# Substitutions in a Nanobody Against Orf81, Trial by Trial

The target is Orf81 from Enterobacterales; the sequence shown may be one domain of it.

Target sequence: MLSLIPHENSQISRSAITPYFNYEKAVALRRMALKAGASLPRYLLAPEITVLLDYLPDLRQRLLFDTLWNTGARINECLVLTPGDFELDGAGPFVTLKTLKQRHRGPGRPENGEALKRIVPLSDPAYVRRLQEYAATMKITRRKPLWPMKSDDTARNWLKAAVQRAERDGVTFTIPITPHTFRHSFAMHLLQNGLPFKVLQAYMGHQDTKSTEIYTRIFALDVGHQYGVRFSMDTLDARALLLP

Starting nanobody, numbered sequentially along the chain: QVQLVESGGGVVQTGDSLMLSCTVSGHTSGIITMGWFRQTPRKQREFVAAISITGAILIYGNSVKGRFTVSRDNAKNMVYLRMNSLKPEDTAVYFCAVSFEDFKDAREPEKYNYWGQGTQVTVSS

Predicted structure:
Amino acid sequence: MLSLIPHENSQISRSAITPYFNYEKAVALRRMALKAGASLPRYLLAPEITVLLDYLPDLRQRLLFDTLWNTGARINECLVLTPGDFELDGAGPFVTLKTLKQRHRGPGRPENGEALKRIVPLSDPAYVRRLQEYAATMKITRRKPLWPMKSDDTARNWLKAAVQRAERDGVTFTIPITPHTFRHSFAMHLLQNGLPFKVLQAYMGHQDTKSTEIYTRIFALDVGHQYGVRFSMDTLDARALLLP
Amino acid sequence: QVQLVESGGGVVQTGDSLMLSCTVSGHTSGIITMGWFRQTPRKQREFVAAISITGAILIYGNSVKGRFTVSRDNAKNMVYLRMNSLKPEDTAVYFCAVSFEDFKDAREPEKYNYWGQGTQVTVSS
């Protein structure tokens, strides 16, 4: 069980994943992965994402990467999003993402290469508000893309410029910063907050999640210890449960 | 409560190098930022450097960038400040600090929750 908010008000806690994040455990997990021979992880923690987003100079740029951070979308999935892909009314906001790389491989080649769809919940109300404000401010209609570019090169250039601005401000990122950084960070953020791996796979799509697989093996061990399952039982206690 | 103990200060000459260490103990879960500050008798604490808990982000003050390096040993709960090419104006009491709050404000001393006692560094000509 995840470490929950102080129990005085635990009955009133939302059913969402707790916002508390143990950064010491995140560091330990990274160290364990390095010892296990994994490649250096290329992800940021939530506070580090916040710093990176602050170096993007305008609302349009920030919302693009804020969306990658909140949805785990691939950059090309994100660039085709329209307001119509979001369901923001009601108790459970979500986005529908389309994966364009996978094609049906049945007998006879599919003529139109159907896109696979997946739904990702948007459980952060602050992000939902920023998205709504952006769409309203830019007067983006339901069927128009949220961002004007057609190529992920523009998004990569925006990140490169943000990193350069950070460098001039004395801020150095010690890992490569690319659009994939946000997707890896999304996956690790959810795993570290206790999301079951099968649910994460559904959010990430049917695409390969190789870069996170070594962490899921090591993280599963850490989660097991967090739950504290015991197998030993005092024989008298065991008899009391089984025999009156 | 978090306890911070600095060590490694001393008297050195201009151009020398020195490495400061900070041992962090106690309730360390939730730490987001580890920082170094310095203070001279005349002025408020000056930001020197900070490192995120994972080591993914390093931040330096303008006066020390290129000469000082902040690093961290997560296995030992230690933070280091390697100071190269020391100048007389680097003379100060150096403090280690940790923050549980927003990393983007790592330069602001009021955003740090726990502080060490400080270690004196004196750079002579």
């Amino acid at each position: 069980m995840l470490s929950l908010i102080p129990h005085e008000n635990s009955q009133i806690s939302r059913s969402a994943i707790t916002p508390y994040f143990n950064y010491e455990k995140a560091v330990a997990l990274r160290r364990m992965a390095l010892k296990a021979g994994a490649s250096l992880p290329r992800y940021l923690l939530a506070p580090e994402i916040t710093v990176l987003l602050d170096y993007l100079p305008d609302l349009r740029q920030r919302l693009l990467f804020d969306t990658l951070w909140n949805t785990g979308a691939r950059i090309n999935e994100c660039l085709v999003l329209t307001p119509g892909d979001f369901e923001l009314d009601g108790a459970g906001p979500f986005v529908t993402l389309k994966t364009l790389k996978q094609r049906h491989r049945g007998p006879g080649r599919p003529e139109n290469g159907e896109a696979l769809k997946r739904i990702v919940p948007l459980s952060d109300p602050a992000y939902v508000r920023r998205l709504q404000e952006y769409a309203a401010t830019m007067k983006i209609t339901r069927r128009k893309p949220l961002w004007p570019m057609k190529s992920d090169d523009t998004a990569r250039n925006w990140l490169k410029a943000a990193v350069q601005r950070a460098e001039r401000d004395g801020v150095t990122f010690t890992i490569p910063i690319t659009p994939h950084t946000f997707r890896h960070s999304f996956a690790m953020h959810l795993l570290q907050n206790g999301l079951p791996f099968k649910v994460l796979q559904a959010y990430m799509g049917h695409q390969d999640t190789k870069s996170t697989e070594i962490y899921t093996r090591i993280f599963a061990l850490d989660v097991g210890h967090q739950y504290g399952v015991r197998f030993s039982m005092d024989t008298l206690d065991a008899r009391a449960l089984l025999l009156p | 409560q978090v306890q911070l103990v600095e060590s490694g200060g001393g008297v050195v000459q201009t151009g020398d190098s020195l490495m400061l260490s900070c041992t962090v103990s106690g309730h360390t879960s939730g730490i987001i930022t580890m920082g170094w500050f310095r203070q001279t008798p005349r002025k408020q604490r000056e930001f020197v450097a900070a490192i995120s808990i994972t080591g993914a982000i390093l931040i330096y003050g303008n006066s020390v960038k290129g000469r000082f390096t902040v690093s961290r040993d997560n296995a030992k709960n230690m933070v280091y400040l390697r100071m190269n090419s020391l100048k007389p104006e680097d003379t100060a009491v150096y403090f280690c600090a940790v923050s549980f709050e927003d990393f983007k404000d790592a330069r602001e001393p009021e955003k740090y929750n726990y502080w060490g006692q400080g270690t004196q560094v004196t750079v002579s000509s």

Nothing here was measured in a laboratory: the structures are computed, and so is each effect, called from how a structure prediction model rates the interface.

1. The first trial makes the substitution Leu58Gly in CDR2 of the binder. It underperforms the starting design by a wide margin in silico, so the starting design remains the reference. There, Leu58 packs against the target's Thr174 and shares a backbone-to-backbone hydrogen bond with Thr172, on a target strand. With Gly58, the model no longer settles on a binding pose it trusts. A likely reason is that glycine has no side chain with which to replace leucine's packing.

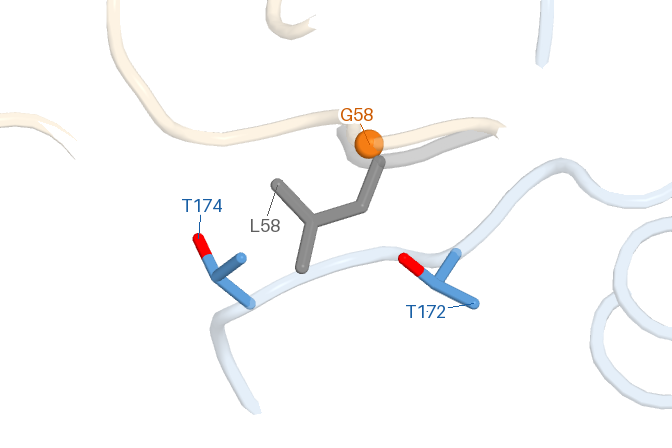
Leu58Gly, with the old side chain in gray, the new one in orange and the target's Thr172 and Thr174 in blue. Only one of the repeated predictions is pictured each time, with dashes for its possible hydrogen bonds; the description keeps to bonds found in a majority of the models.

2. Two substitutions come together in this trial: Thr33Ser in CDR1 and Lys104Arg in CDR3. The pair outperforms the reference by a large margin in silico and becomes the new reference. Residue 33 has no lasting contact with the target either before or after. Lys104 forms a salt bridge with the target's Asp54, on a helix; Arg104 keeps that salt bridge and also packs against Thr50. The larger side chain of arginine may help by covering more of the helix while keeping the positive charge. Because the two changes are not tested apart, neither can be given the credit.

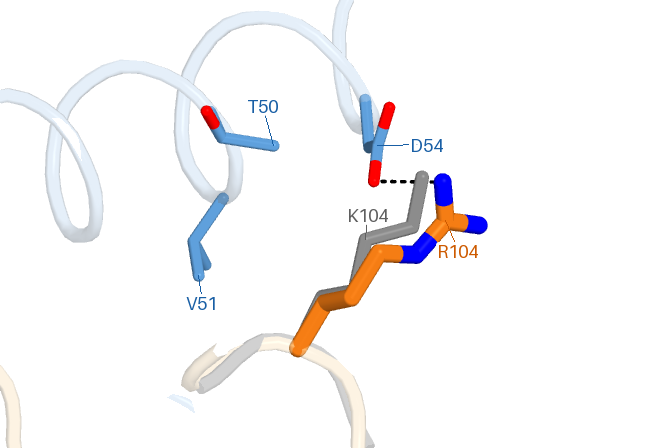
Lys104Arg beside the target's Thr50, Val51 and Asp54.

3. Next is Gly55Lys, in CDR2. In silico it falls far short of the reference, which stays in place. Gly55 uses its own backbone to hydrogen-bond with the target's Thr174, in a loop. Once lysine is there, no reliable placement of the binder is predicted, and that contact cannot be counted on. Lysine puts a long, charged side chain where glycine has none, and this part of the interface may have no room for it.

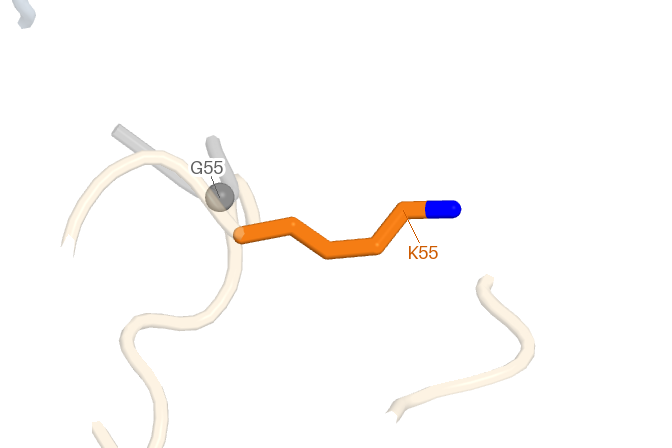
Gly55Lys in CDR2, where no target residue is close enough to be drawn.

4. Arg104Ile returns to CDR3 and replaces a charged side chain with a nonpolar one. It underperforms the reference severely in silico and is not kept. Arg104 holds a salt bridge with the target's Asp54 and packs against Thr50. With Ile104 the predicted pose loses its confidence. Isoleucine carries no charge, so it cannot pair with Asp54, which is the probable cause. Ser33 is present on both sides of this comparison, so the loss belongs to position 104 alone.

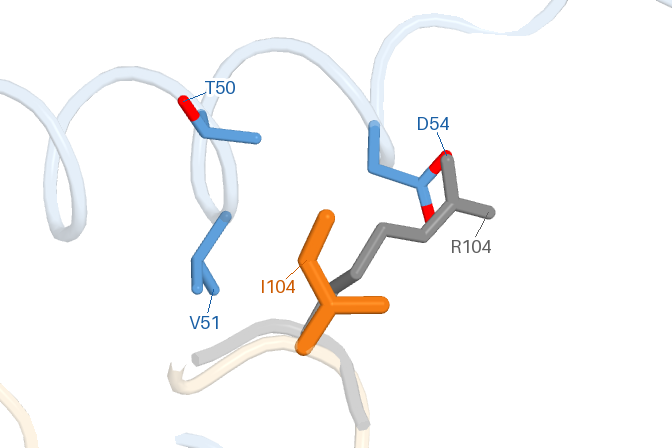
Arg104Ile beside the target's Thr50, Val51 and Asp54.

5. Ile57Val trims a nonpolar side chain in CDR2. It outperforms the reference in silico, by a plain margin, and is carried forward. Ile57 packs against the target's Glu48, Val51 and Phe173; Val57 keeps Glu48 and Phe173 but loses Val51. The contact list therefore gets shorter while the prediction improves, and the contacts do not explain why. What can be said is that the slightly smaller nonpolar side chain suits this spot in the model.

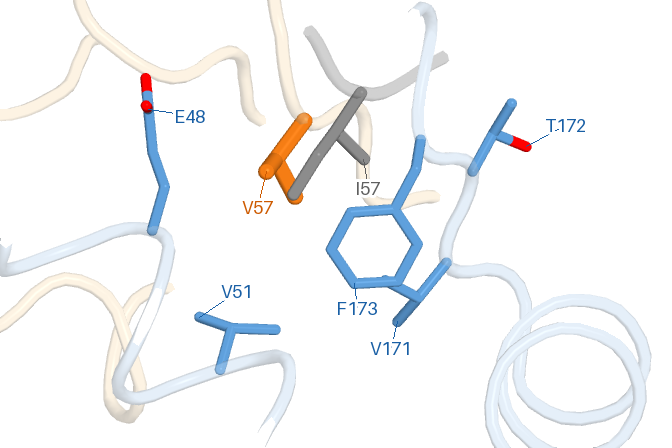
Ile57Val beside the target's Glu48, Val51, Val171, Thr172 and Phe173.

6. This trial pairs Ser29Asn in CDR1 with Ala56Tyr in CDR2. Together they underperform the reference in silico, clearly though not drastically, and the reference is unchanged. Residue 29 stays at the edge of the interface, with only slight contact to the target's Asn22 and Glu24 after the change. Ala56 makes two hydrogen bonds to Thr174 through its backbone, and Tyr56 keeps both. The tyrosine also packs against the target's Arg30, Leu44 and Ile175. These added contacts bring no predicted gain, the contacts do not show why, and the two changes cannot be separated.

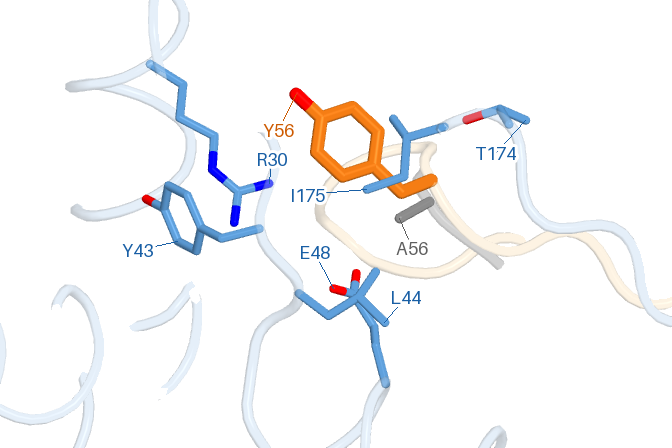
Ala56Tyr beside the target's Arg30, Tyr43, Leu44, Glu48, Thr174 and Ile175.

7. Gly30Tyr in CDR1 is combined with Arg107Asn in CDR3. The pair does far worse than the reference in silico, and neither change is kept. Gly30 only grazes the target's Phe21. Arg107 does more: its side chain forms a salt bridge with the target's Asp169 and a hydrogen bond to that residue's backbone. For the double variant, the model offers no dependable pose. Asparagine is uncharged and cannot replace the salt bridge, which may account for part of the loss, but the share due to Tyr30 is unknown.

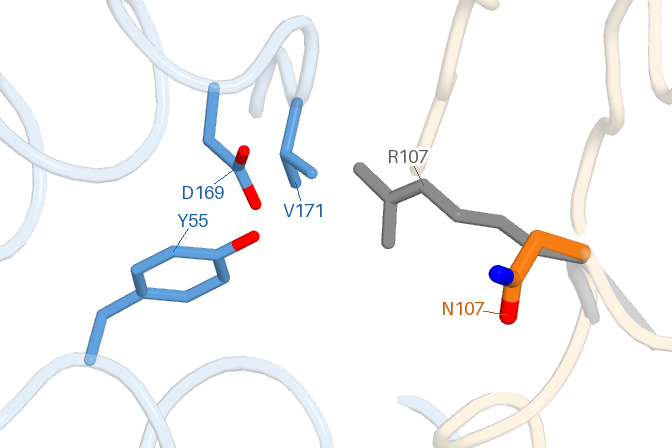
Arg107Asn laid onto the earlier design's pose, with the target's Tyr55, Asp169 and Val171.

8. Phe103Lys puts a charged side chain at a nonpolar position in CDR3. In silico it underperforms the reference by a wide margin and is dropped. Phe103 packs against the target's Val51, on a helix. With Lys103, confidence in the docked arrangement disappears. A positive charge beside a nonpolar residue such as Val51 is probably a poor match.

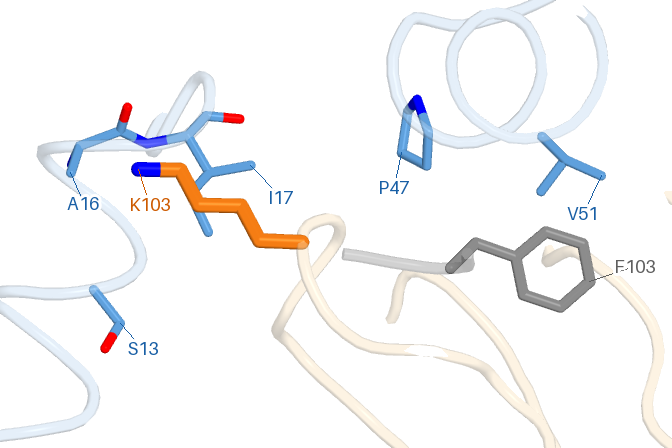
Phe103Lys laid onto the earlier design's pose, with the target's Ser13, Ala16, Ile17, Pro47 and Val51.

9. Phe103Leu tests the same position with a nonpolar but nonaromatic side chain. It outperforms the reference in silico, by a plain margin, and becomes the new reference. Where Phe103 packs against Val51 alone, Leu103 packs against the target's Pro47, Glu48 and Val51. The neighboring Arg104 now reaches Val51 as well. Leucine seems to keep the nonpolar character this patch favors, in a smaller shape that fits it better.

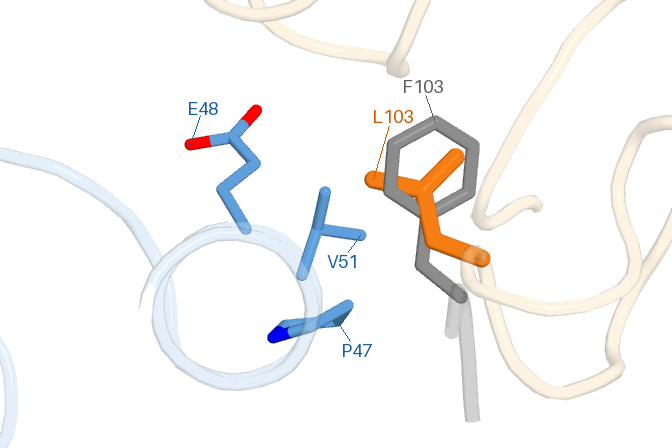
Phe103Leu beside the target's Pro47, Glu48 and Val51.

10. Ile53Ser replaces a nonpolar CDR2 side chain with a small polar one. It underperforms the reference in silico, and the reference stands. Both Ile53 and Ser53 pack against the target's Tyr23, so the contact survives in name. Serine, however, offers less nonpolar surface to that aromatic ring, which may be why the prediction weakens.

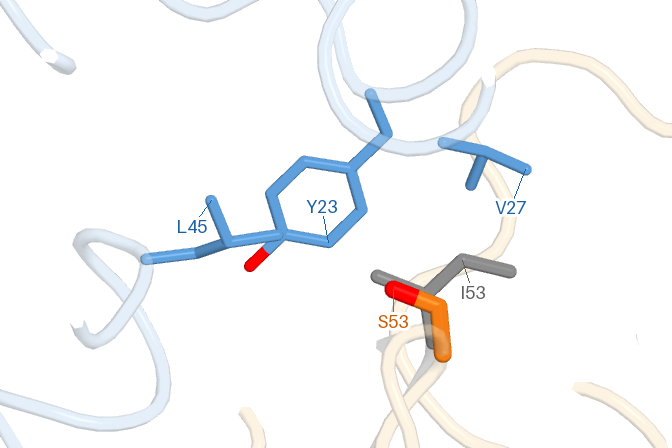
Ile53Ser beside the target's Tyr23, Val27 and Leu45.

11. Glu101Arg reverses a charge in CDR3. In silico it performs about level with the reference, so it is not adopted. Neither Glu101 nor Arg101 has a lasting contact with the target, which fits the lack of effect. Elsewhere, the binder's framework residue Asn74 now packs against the target's Val27, with no visible benefit.

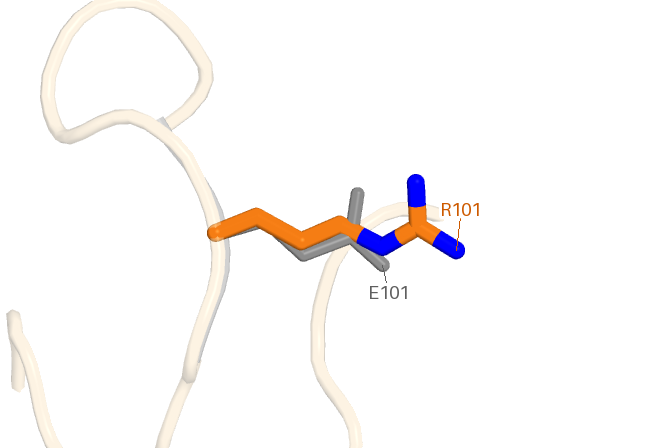
Glu101Arg in CDR3, where no target residue is close enough to be drawn.

12. Ser29Gly removes a small side chain from CDR1. The result is a near tie with the reference in silico, and the reference is retained. Ser29 touches the target's Asn22 and Glu24 only lightly. Gly29 gains a backbone-to-backbone hydrogen bond with Tyr23, and Asn74 again packs against Val27. Neither gain moves the prediction noticeably.

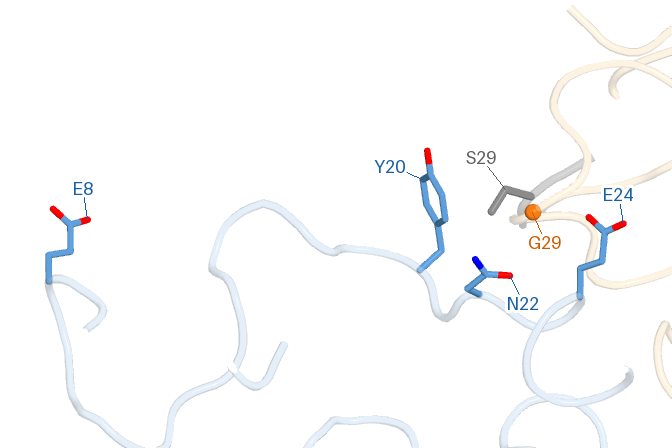
Ser29Gly beside the target's Glu8, Tyr20, Asn22 and Glu24.

13. Leu58Ser revisits the position of the first trial with a small polar side chain. It falls far below the reference in silico and is rejected. Ser58 keeps the backbone hydrogen bond with the target's Thr172 but loses the packing against Thr174. Tyr60 now packs against Gly170 and Asn74 against Val27, while Lys65 loses its hydrogen bond to the backbone of Glu167. As with glycine, the missing nonpolar bulk is the likeliest cause: the backbone bond alone does not rescue the design.

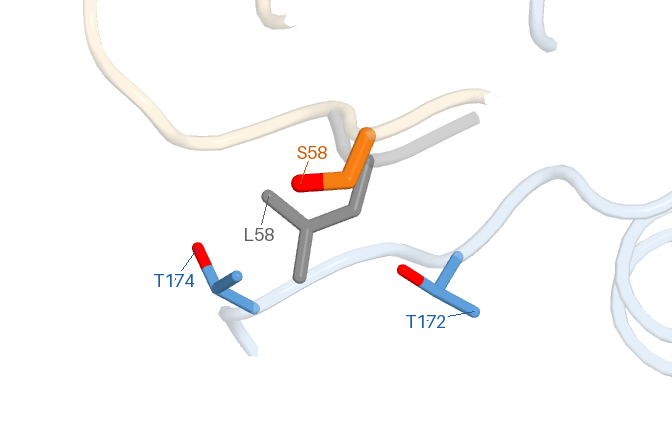
Leu58Ser beside the target's Thr172 and Thr174.

14. Ile31Gly in CDR1 is joined with Glu101Arg in CDR3. The pair is roughly equal to the reference in silico and does not replace it. Residue 31 makes only slight contact with the target's Tyr23, whether isoleucine or glycine, and residue 101 again has no lasting contact. Ile53 now packs against Glu24, and Asn74 against Val27. Little contact was at stake at either position, which is consistent with the small effect.

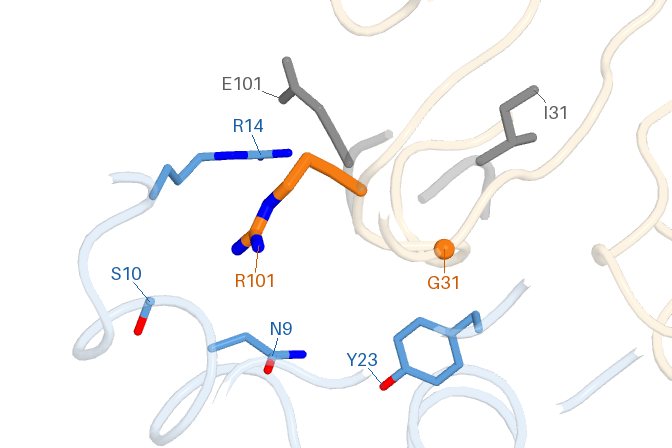
Glu101Arg and Ile31Gly, with the old binder laid onto the new pose and the target's Asn9, Ser10, Arg14 and Tyr23.

The best design is therefore the reference set in trial 9. It carries Thr33Ser, Ile57Val, Phe103Leu and Lys104Arg, and it outperforms the starting design by a large margin in silico, with a confidently predicted interface.

Final nanobody: QVQLVESGGGVVQTGDSLMLSCTVSGHTSGIISMGWFRQTPRKQREFVAAISITGAVLIYGNSVKGRFTVSRDNAKNMVYLRMNSLKPEDTAVYFCAVSFEDLRDAREPEKYNYWGQGTQVTVSS

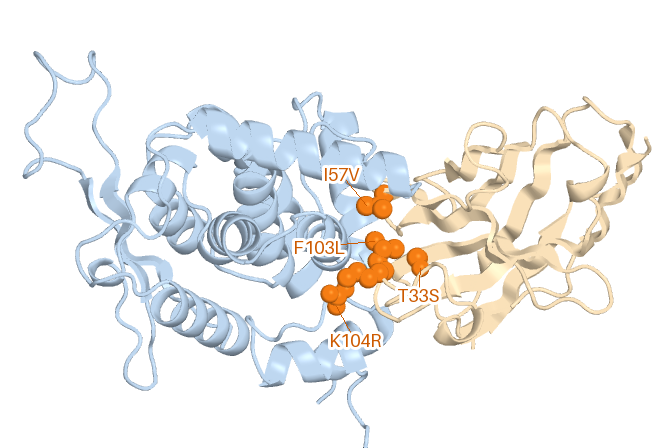
The whole final complex, with the target in pale blue, the binder in pale orange and the side chains that differ from the start as orange spheres.

## What this target wants from a binder

The predictions favor a CDR2 that lies along the target's 170–174 stretch through backbone hydrogen bonds, supported by well-chosen side chains. Position 58 wants leucine's nonpolar bulk; glycine and serine both fail badly there. Position 57 favors valine over isoleucine, and position 53 favors isoleucine over serine. Position 55 is best left as glycine rather than lysine. Tyrosine at 56 is doubtful, having been tried only alongside Ser29Asn.

In CDR3, position 103 wants a nonpolar side chain against Pro47 and Val51, with leucine ahead of phenylalanine and lysine to be avoided. Position 104 needs a positive charge facing Asp54. Arginine clearly beats isoleucine there, but its edge over lysine is less certain because Thr33Ser came with it. Arg107, which pairs with Asp169, is worth keeping, though its replacement was tested only together with Gly30Tyr.

Positions 29 and 101 tolerate the glycine and arginine tried there, and 31 appears to tolerate glycine, so they offer little predicted gain from those changes. Extra contacts are not a goal in themselves: Ile57Val improves the prediction with fewer, and the pair containing Ala56Tyr worsens it with more.